Mutating a minibinder against a DUF2007 domain-containing protein from Bacillota

Target sequence: MYYCENCHLICEGLVCPYCGKTPLRAPKDGDFCYLSTMVSPWGEAMQELLKDAGIRCLTRQARSVLYSVAFGQNHAELELFVPWEDLEQAASLQKSLLTSELVEEAPPDSPDEPS

Starting minibinder: SEAEELRKILRRLFKILIELQELQQEVEELEEENGDDDAIRELIEMIKEMKKTVIKAIVKVFKLLQKQ

Folding the sequences together gives this model.
Amino acid sequence: MYYCENCHLICEGLVCPYCGKTPLRAPKDGDFCYLSTMVSPWGEAMQELLKDAGIRCLTRQARSVLYSVAFGQNHAELELFVPWEDLEQAASLQKSLLTSELVEEAPPDSPDEPS
Amino acid sequence: SEAEELRKILRRLFKILIELQELQQEVEELEEENGDDDAIRELIEMIKEMKKTVIKAIVKVFKLLQKQ
Repeated sequence: MYYCENCHLICEGLVCPYCGKTPLRAPKDGDFCYLSTMVSPWGEAMQELLKDAGIRCLTRQARSVLYSVAFGQNHAELELFVPWEDLEQAASLQKSLLTSELVEEAPPDSPDEPS
Repeated sequence: SEAEELRKILRRLFKILIELQELQQEVEELEEENGDDDAIRELIEMIKEMKKTVIKAIVKVFKLLQKQ
């Protein structure tokens, strides 16, 4: 595992696949690492969840200004970054949130799925 | 099960949040069409505060799910 200081990405090799920086170093505590990009309002909910868990989170507006203008603030994309030491926990929280949100209610006539 | 009911509540809270976001956009479009109006601006701020409250509720329900 390696860390790109330019992109804030965890990389598998010594060369950043995004910006080409080399040689990359090992990540260390306090390195802010890219977690994910989330569309509003899910991004804001994730920020609050991380804050509640005591995880620092920095955000950056995605560079797609045309996307934000075309669809308004409601569809703005947020890039989320968390410290290296919290990345595993943050990713687990995000997965749990998305999994909980994706479960759909079974049809009324289905005998097998209470939800 | 309690977990299933909590997940239903969570999904409803996200639907409410999305509706509030769409409502905010509609009122912002109204502001653009009718010019700067104190009442319209205040409505937008009220909707933003409702979104913040719903987000806090989402976190609370999620924490209850984590205890399951």

Every structure and every effect on binding described here came from computation, with no experiment behind it.

The first candidate changed the binder's L to M at position 10 and V to M at position 59. It scored far below its parent, the starting design, and could not be placed reliably on the target. L10, on the first helix, had only grazed target S100, whereas V59, on the second, had rested against E48, L49 and D52. A long methionine may fit poorly where a compact valine sat, although the two mutations were not separated.

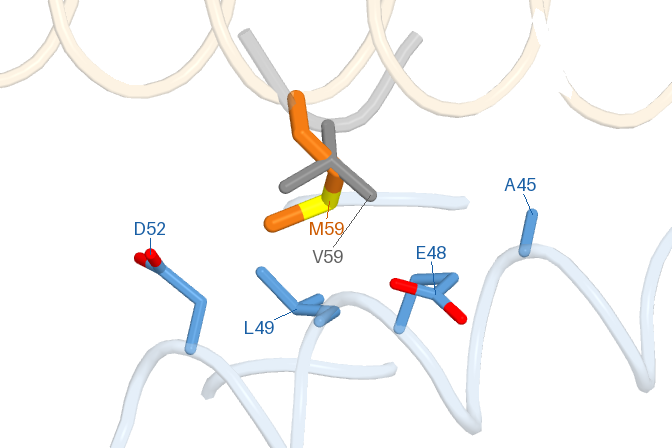
V to M at position 59 beside target A45, E48, L49 and D52, with the old side chain gray, the new one orange and the target's residues blue. In every panel, a dashed line is a polar contact in that particular model; the text counts only contacts that most of the models share.

Changing I to A at position 18 and Q to E at position 25 was predicted to be damaging, and left the binding mode uncertain. In the parent, I18 lay against target P41 and W42, and Q25 brushed F71 and N74. Alanine offers those two rings much less nonpolar surface, and glutamate adds charge near an acidic target, so either could have contributed.

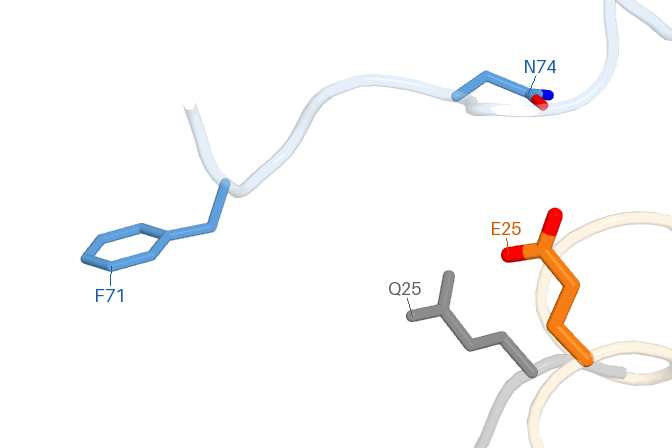
Q to E at position 25, with target F71 and N74.

K to F at position 8 with R to H at position 11 scored level with the parent, which was retained. F8 came lightly against target V103, and H11 traded arginine's faint contact with E105 for packing on V103. Meanwhile, binder Q21 lost its hydrogen bond to the backbone of target N74, so small gains and losses may have cancelled.

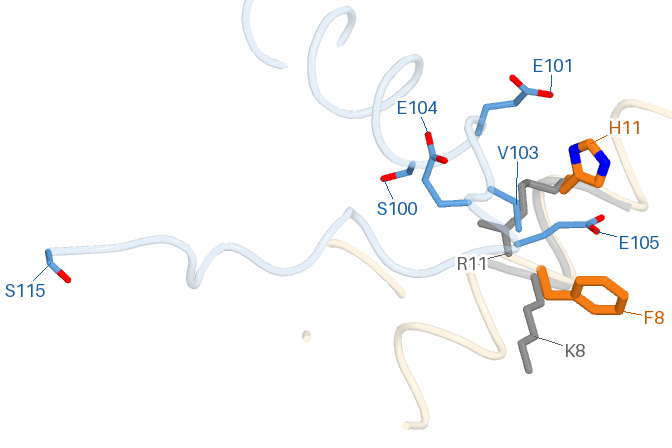
R to H at position 11 and K to F at position 8, with target residues including V103 and E105.

The next candidate carried I to E at position 18 and V to G at position 59. It came out far behind in the prediction, with no dependable model of the complex. Glutamate put a charge where isoleucine had covered target P41 and W42. Glycine removed the side chain that had met E48, L49 and D52, and it also tends to destabilize helices.

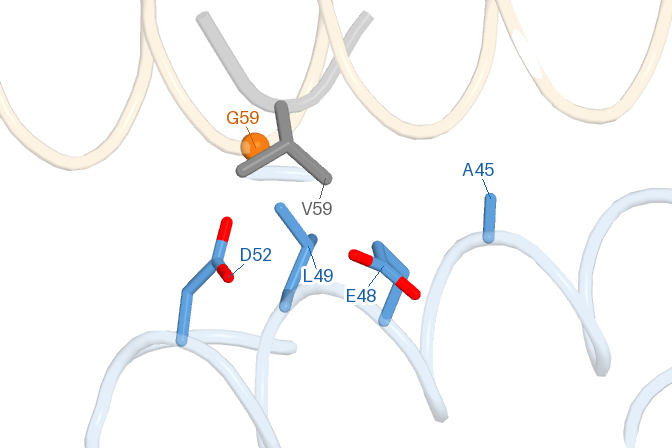
V to G at position 59, with target A45, E48, L49 and D52.

I to V at position 18 together with F to S at position 62 was predicted to be severely damaging, and again no clear placement emerged. F62, on the second helix, had covered target L49, S96 and L97. A small polar serine would probably leave those leucines exposed, while valine shortened the reach toward P41 and W42.

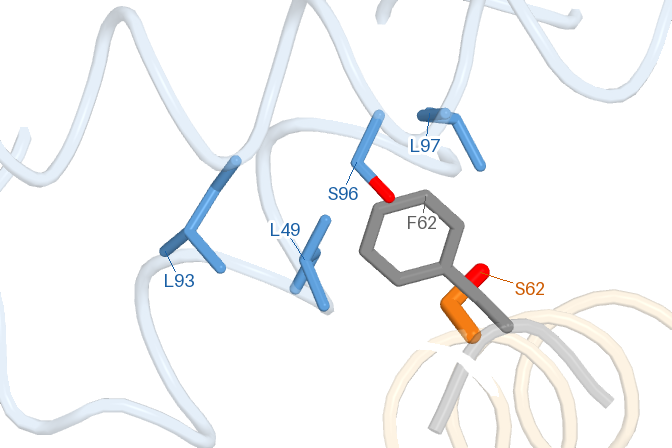
F to S at position 62, with target L49, L93, S96 and L97.

With R to T at position 7 and F to L at position 14, the design scored far below the parent, and its position on the target was unresolved. Along the first helix, R7 had leaned on target V103, and F14 on W42, A45, L97 and E101. Both replacements were smaller and may have fallen short of these partners.

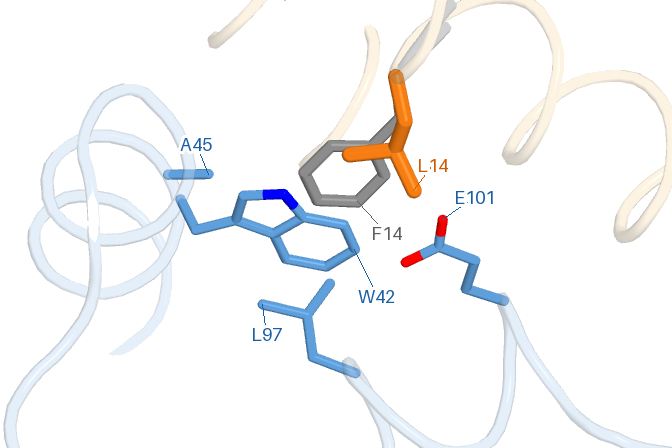
F to L at position 14, with target W42, A45, L97 and E101.

F to K at position 14 and F to I at position 62 came out far ahead in the prediction, and this candidate became the parent. K14 still lay against target W42 and added a hydrogen bond to the backbone of L97. Lysine can do both because its nonpolar stem ends in a hydrogen-bond donor. I62 kept phenylalanine's contacts with L49, S96 and L97. Elsewhere, binder L17, I55 and K56 gained packing on target W42, A45 and E48, respectively, while Q21 stopped packing on N74. Removing two bulky rings may have let the helices seat more closely, but neither mutation can be credited alone.

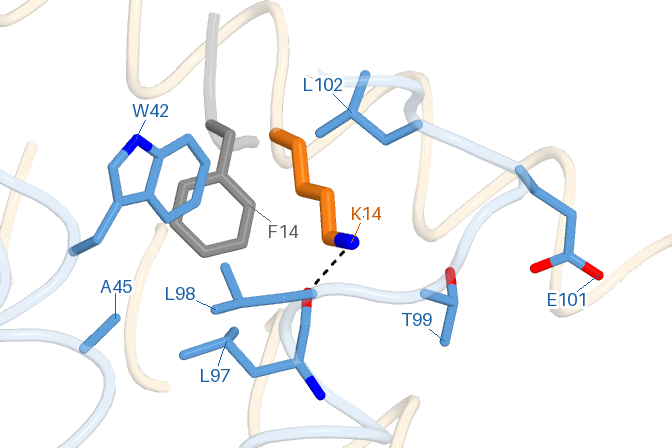
F to K at position 14, with target residues including W42, A45, L97 and E101.

E to R at position 29 and Q to R at position 66 were together predicted to be advantageous, and both were carried into the new parent. The binder shifted on the target. Q66, near the end of the second helix, had just reached target L93, whereas the longer arginine packed against it and hydrogen-bonded to S92 and S96. That is the more visible explanation, since position 29 had no stable contact in either form, though its charge reversal could also suit an acidic target.

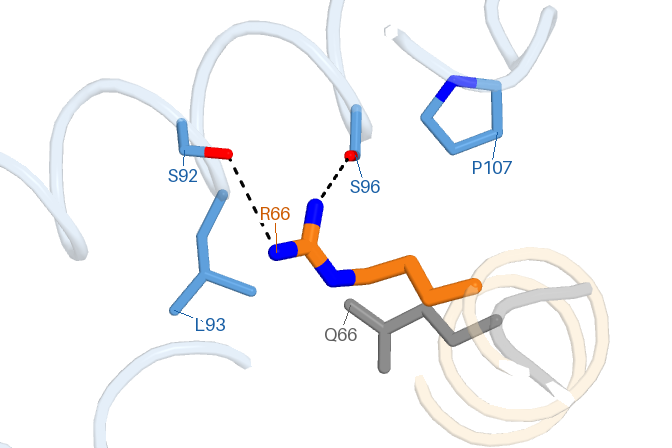
Q to R at position 66, with target S92, L93, S96 and P107 and the old binder overlaid on the new pose.

The pairing of I to Q at position 18 and E to R at position 32 was predicted to be tolerated, without displacing the parent. Packing on target W42 dwindled to a light touch, and position 32 stayed clear of the target. I18 had already lost its P41 contact in this parent, so it may have mattered less than in the starting design.

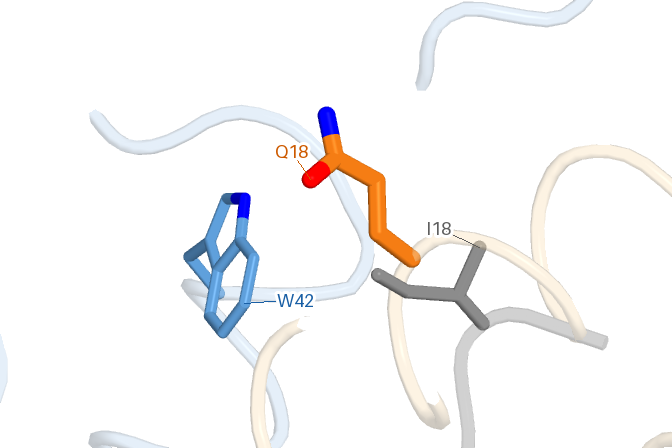
I to Q at position 18, with target W42.

A candidate with E to R at both positions 4 and 32 scored about the same as the parent and was not kept. The binder moved, but neither position held a lasting contact before or after. Extra positive charge was apparently not enough in itself.

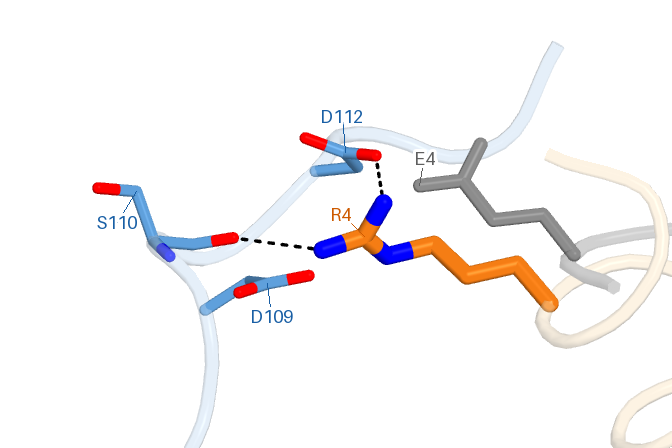
E to R at position 4, with target D109, S110 and D112.

R to Q at position 7 plus K to R at position 63 came out even in the prediction, so the parent stayed. In a shifted pose, Q7 met target E101, whereas R7 no longer had a stable partner in the parent. On the second helix, R63 preserved lysine's salt bridge to target D52, though not its packing, suggesting that either basic residue could serve.

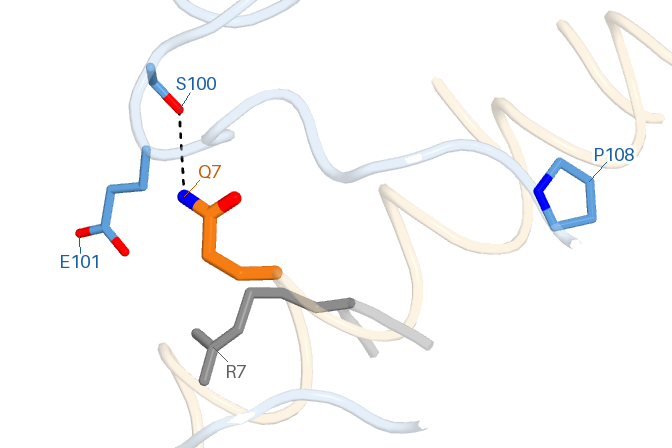
R to Q at position 7, with target S100, E101 and P108.

Replacing I with S at position 55 and I with V at position 58 put the candidate behind in the prediction. Serine kept contact with target A45 and E48 but lost E44, and position 58 still only skimmed L97. Binder K51 gained a salt bridge to E44 and binder K52 packed on E48, while Q21 lost its hydrogen bond to target S40. The new contacts seemingly did not make up for that bond and the lost nonpolar bulk.

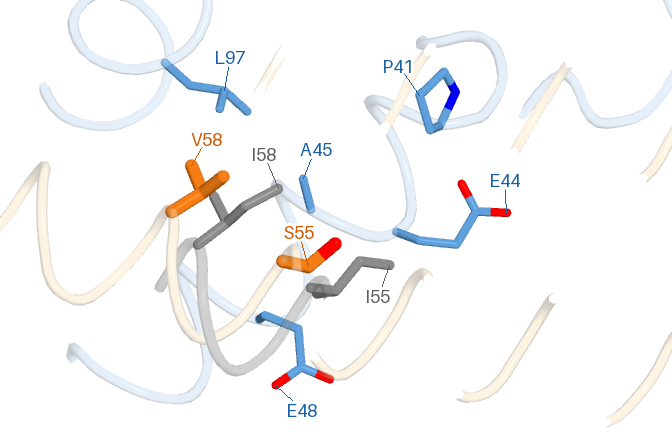
I to S at position 55 and I to V at position 58, with target P41, E44, A45, E48 and L97.

L to I at position 17 with I to E at position 58 scored far below the parent. I17 retained the contacts with target P41 and W42, while E58 lay loosely beside W42, A45 and L97. The binder shifted, and its I62 lost contact with S96. An unpaired charge beside this nonpolar patch is a plausible cause, although the altered branching at position 17 may have mattered too.

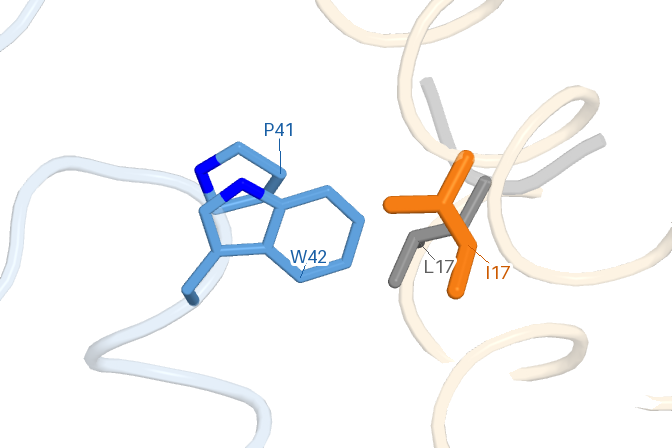
L to I at position 17, with target P41 and W42.

K to M at position 14 and I to E at position 62 were predicted to be strongly damaging. Methionine touched target W42, L97, S100 and E101, but could not supply lysine's hydrogen bond to the L97 backbone. E62 hydrogen-bonded to S96 and gave up the packing on L49 and L97. As the binder moved, its R66 lost the bonds to both target serines, S92 and S96. One new polar contact was probably poor compensation for these losses.

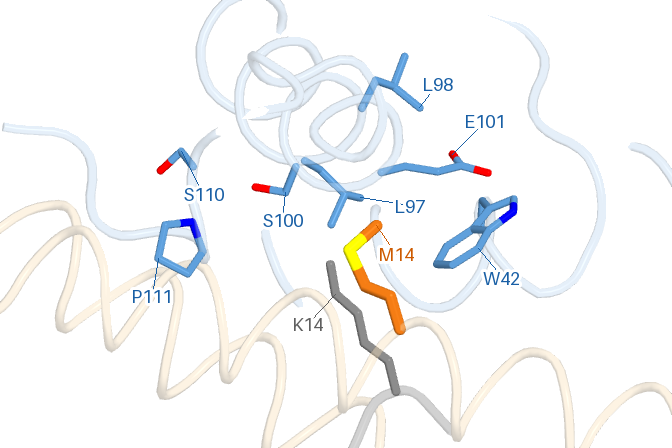
K to M at position 14, with target residues including W42, L97, S100 and E101.

R to K at position 7 and L to S at position 23 scored on a par with the parent and were not carried forward. The pose changed and K7 met target E101, while position 23 remained out of contact. As with glutamine at position 7, reaching E101 brought no evident gain.

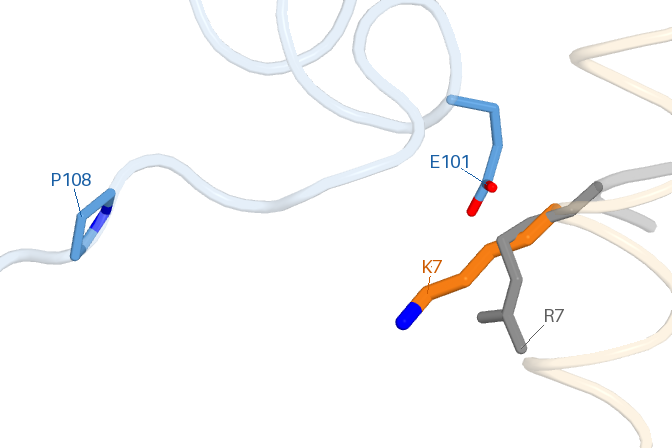
R to K at position 7, with target E101 and P108.

K to E at position 8 combined with K to R at position 15 was predicted to be neutral, leaving the parent in place. Position 8 had no lasting contact either way. R15 lost lysine's contact with target P114, and binder Q25 gained one with N74, an exchange that appeared to matter little.

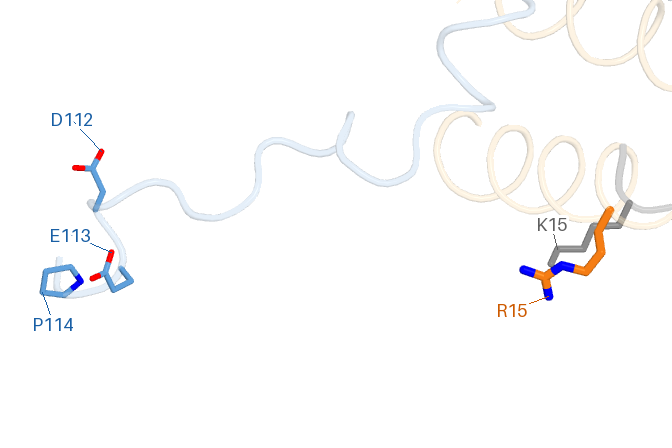
K to R at position 15, with target D112, E113 and P114.

I to K at position 55 with L to M at position 65 came out far behind in the prediction. K55 lay against target E44 and A45 but lost E48, and formed no salt bridge with either glutamate. Position 65 stayed off the interface, and the binder shifted, its Q21 gaining a hydrogen bond to the backbone of target S40. Taken with the serine result, this suggested that position 55 preferred nonpolar bulk despite its acidic neighbors, though the contacts did not fully explain so large a drop.

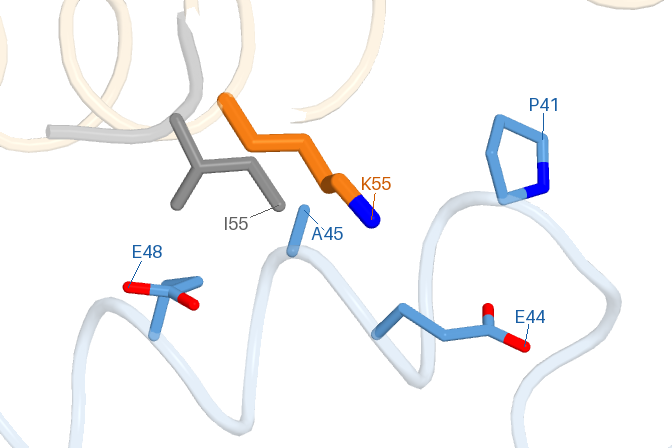
I to K at position 55, with target P41, E44, A45 and E48.

The best design carried F to K at position 14, E to R at position 29, F to I at position 62 and Q to R at position 66. It scored far above the starting design, with a confidently predicted interface.

Final sequence: SEAEELRKILRRLKKILIELQELQQEVERLEEENGDDDAIRELIEMIKEMKKTVIKAIVKVIKLLRKQ

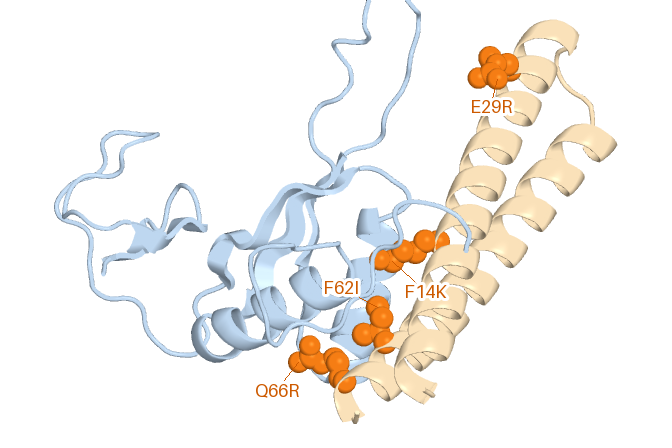
The whole final complex, with the target pale blue, the binder pale orange and the side chains that differ from the start as orange spheres.

Although the mutations were only ever assessed in pairs, the predictions favored a nonpolar core edged by hydrogen bonds and a salt bridge. On the binder's first helix, that meant lysine at 14 to lie on target W42 and bond to the L97 backbone, leucine at 17 against P41 and W42, and glutamine at 21 for S40. On the second helix, it meant isoleucine at 55 over target E44, A45 and E48, a compact valine at 59 against E48, L49 and D52, and isoleucine at 62 over L49 and L97. A basic residue at 63 paired with target D52, and arginine at 66 reached S92, L93 and S96.

The predictions disfavored candidates with glutamate at binder position 58 or 62, serine at 55 or 62, lysine at 55, leucine or methionine at 14, and glycine or methionine at 59. Isoleucine remained the cautious choice at 18, although glutamine was tolerated in the later parent. Changes at peripheral positions such as 4, 8, 23 and 32 brought no predicted benefit.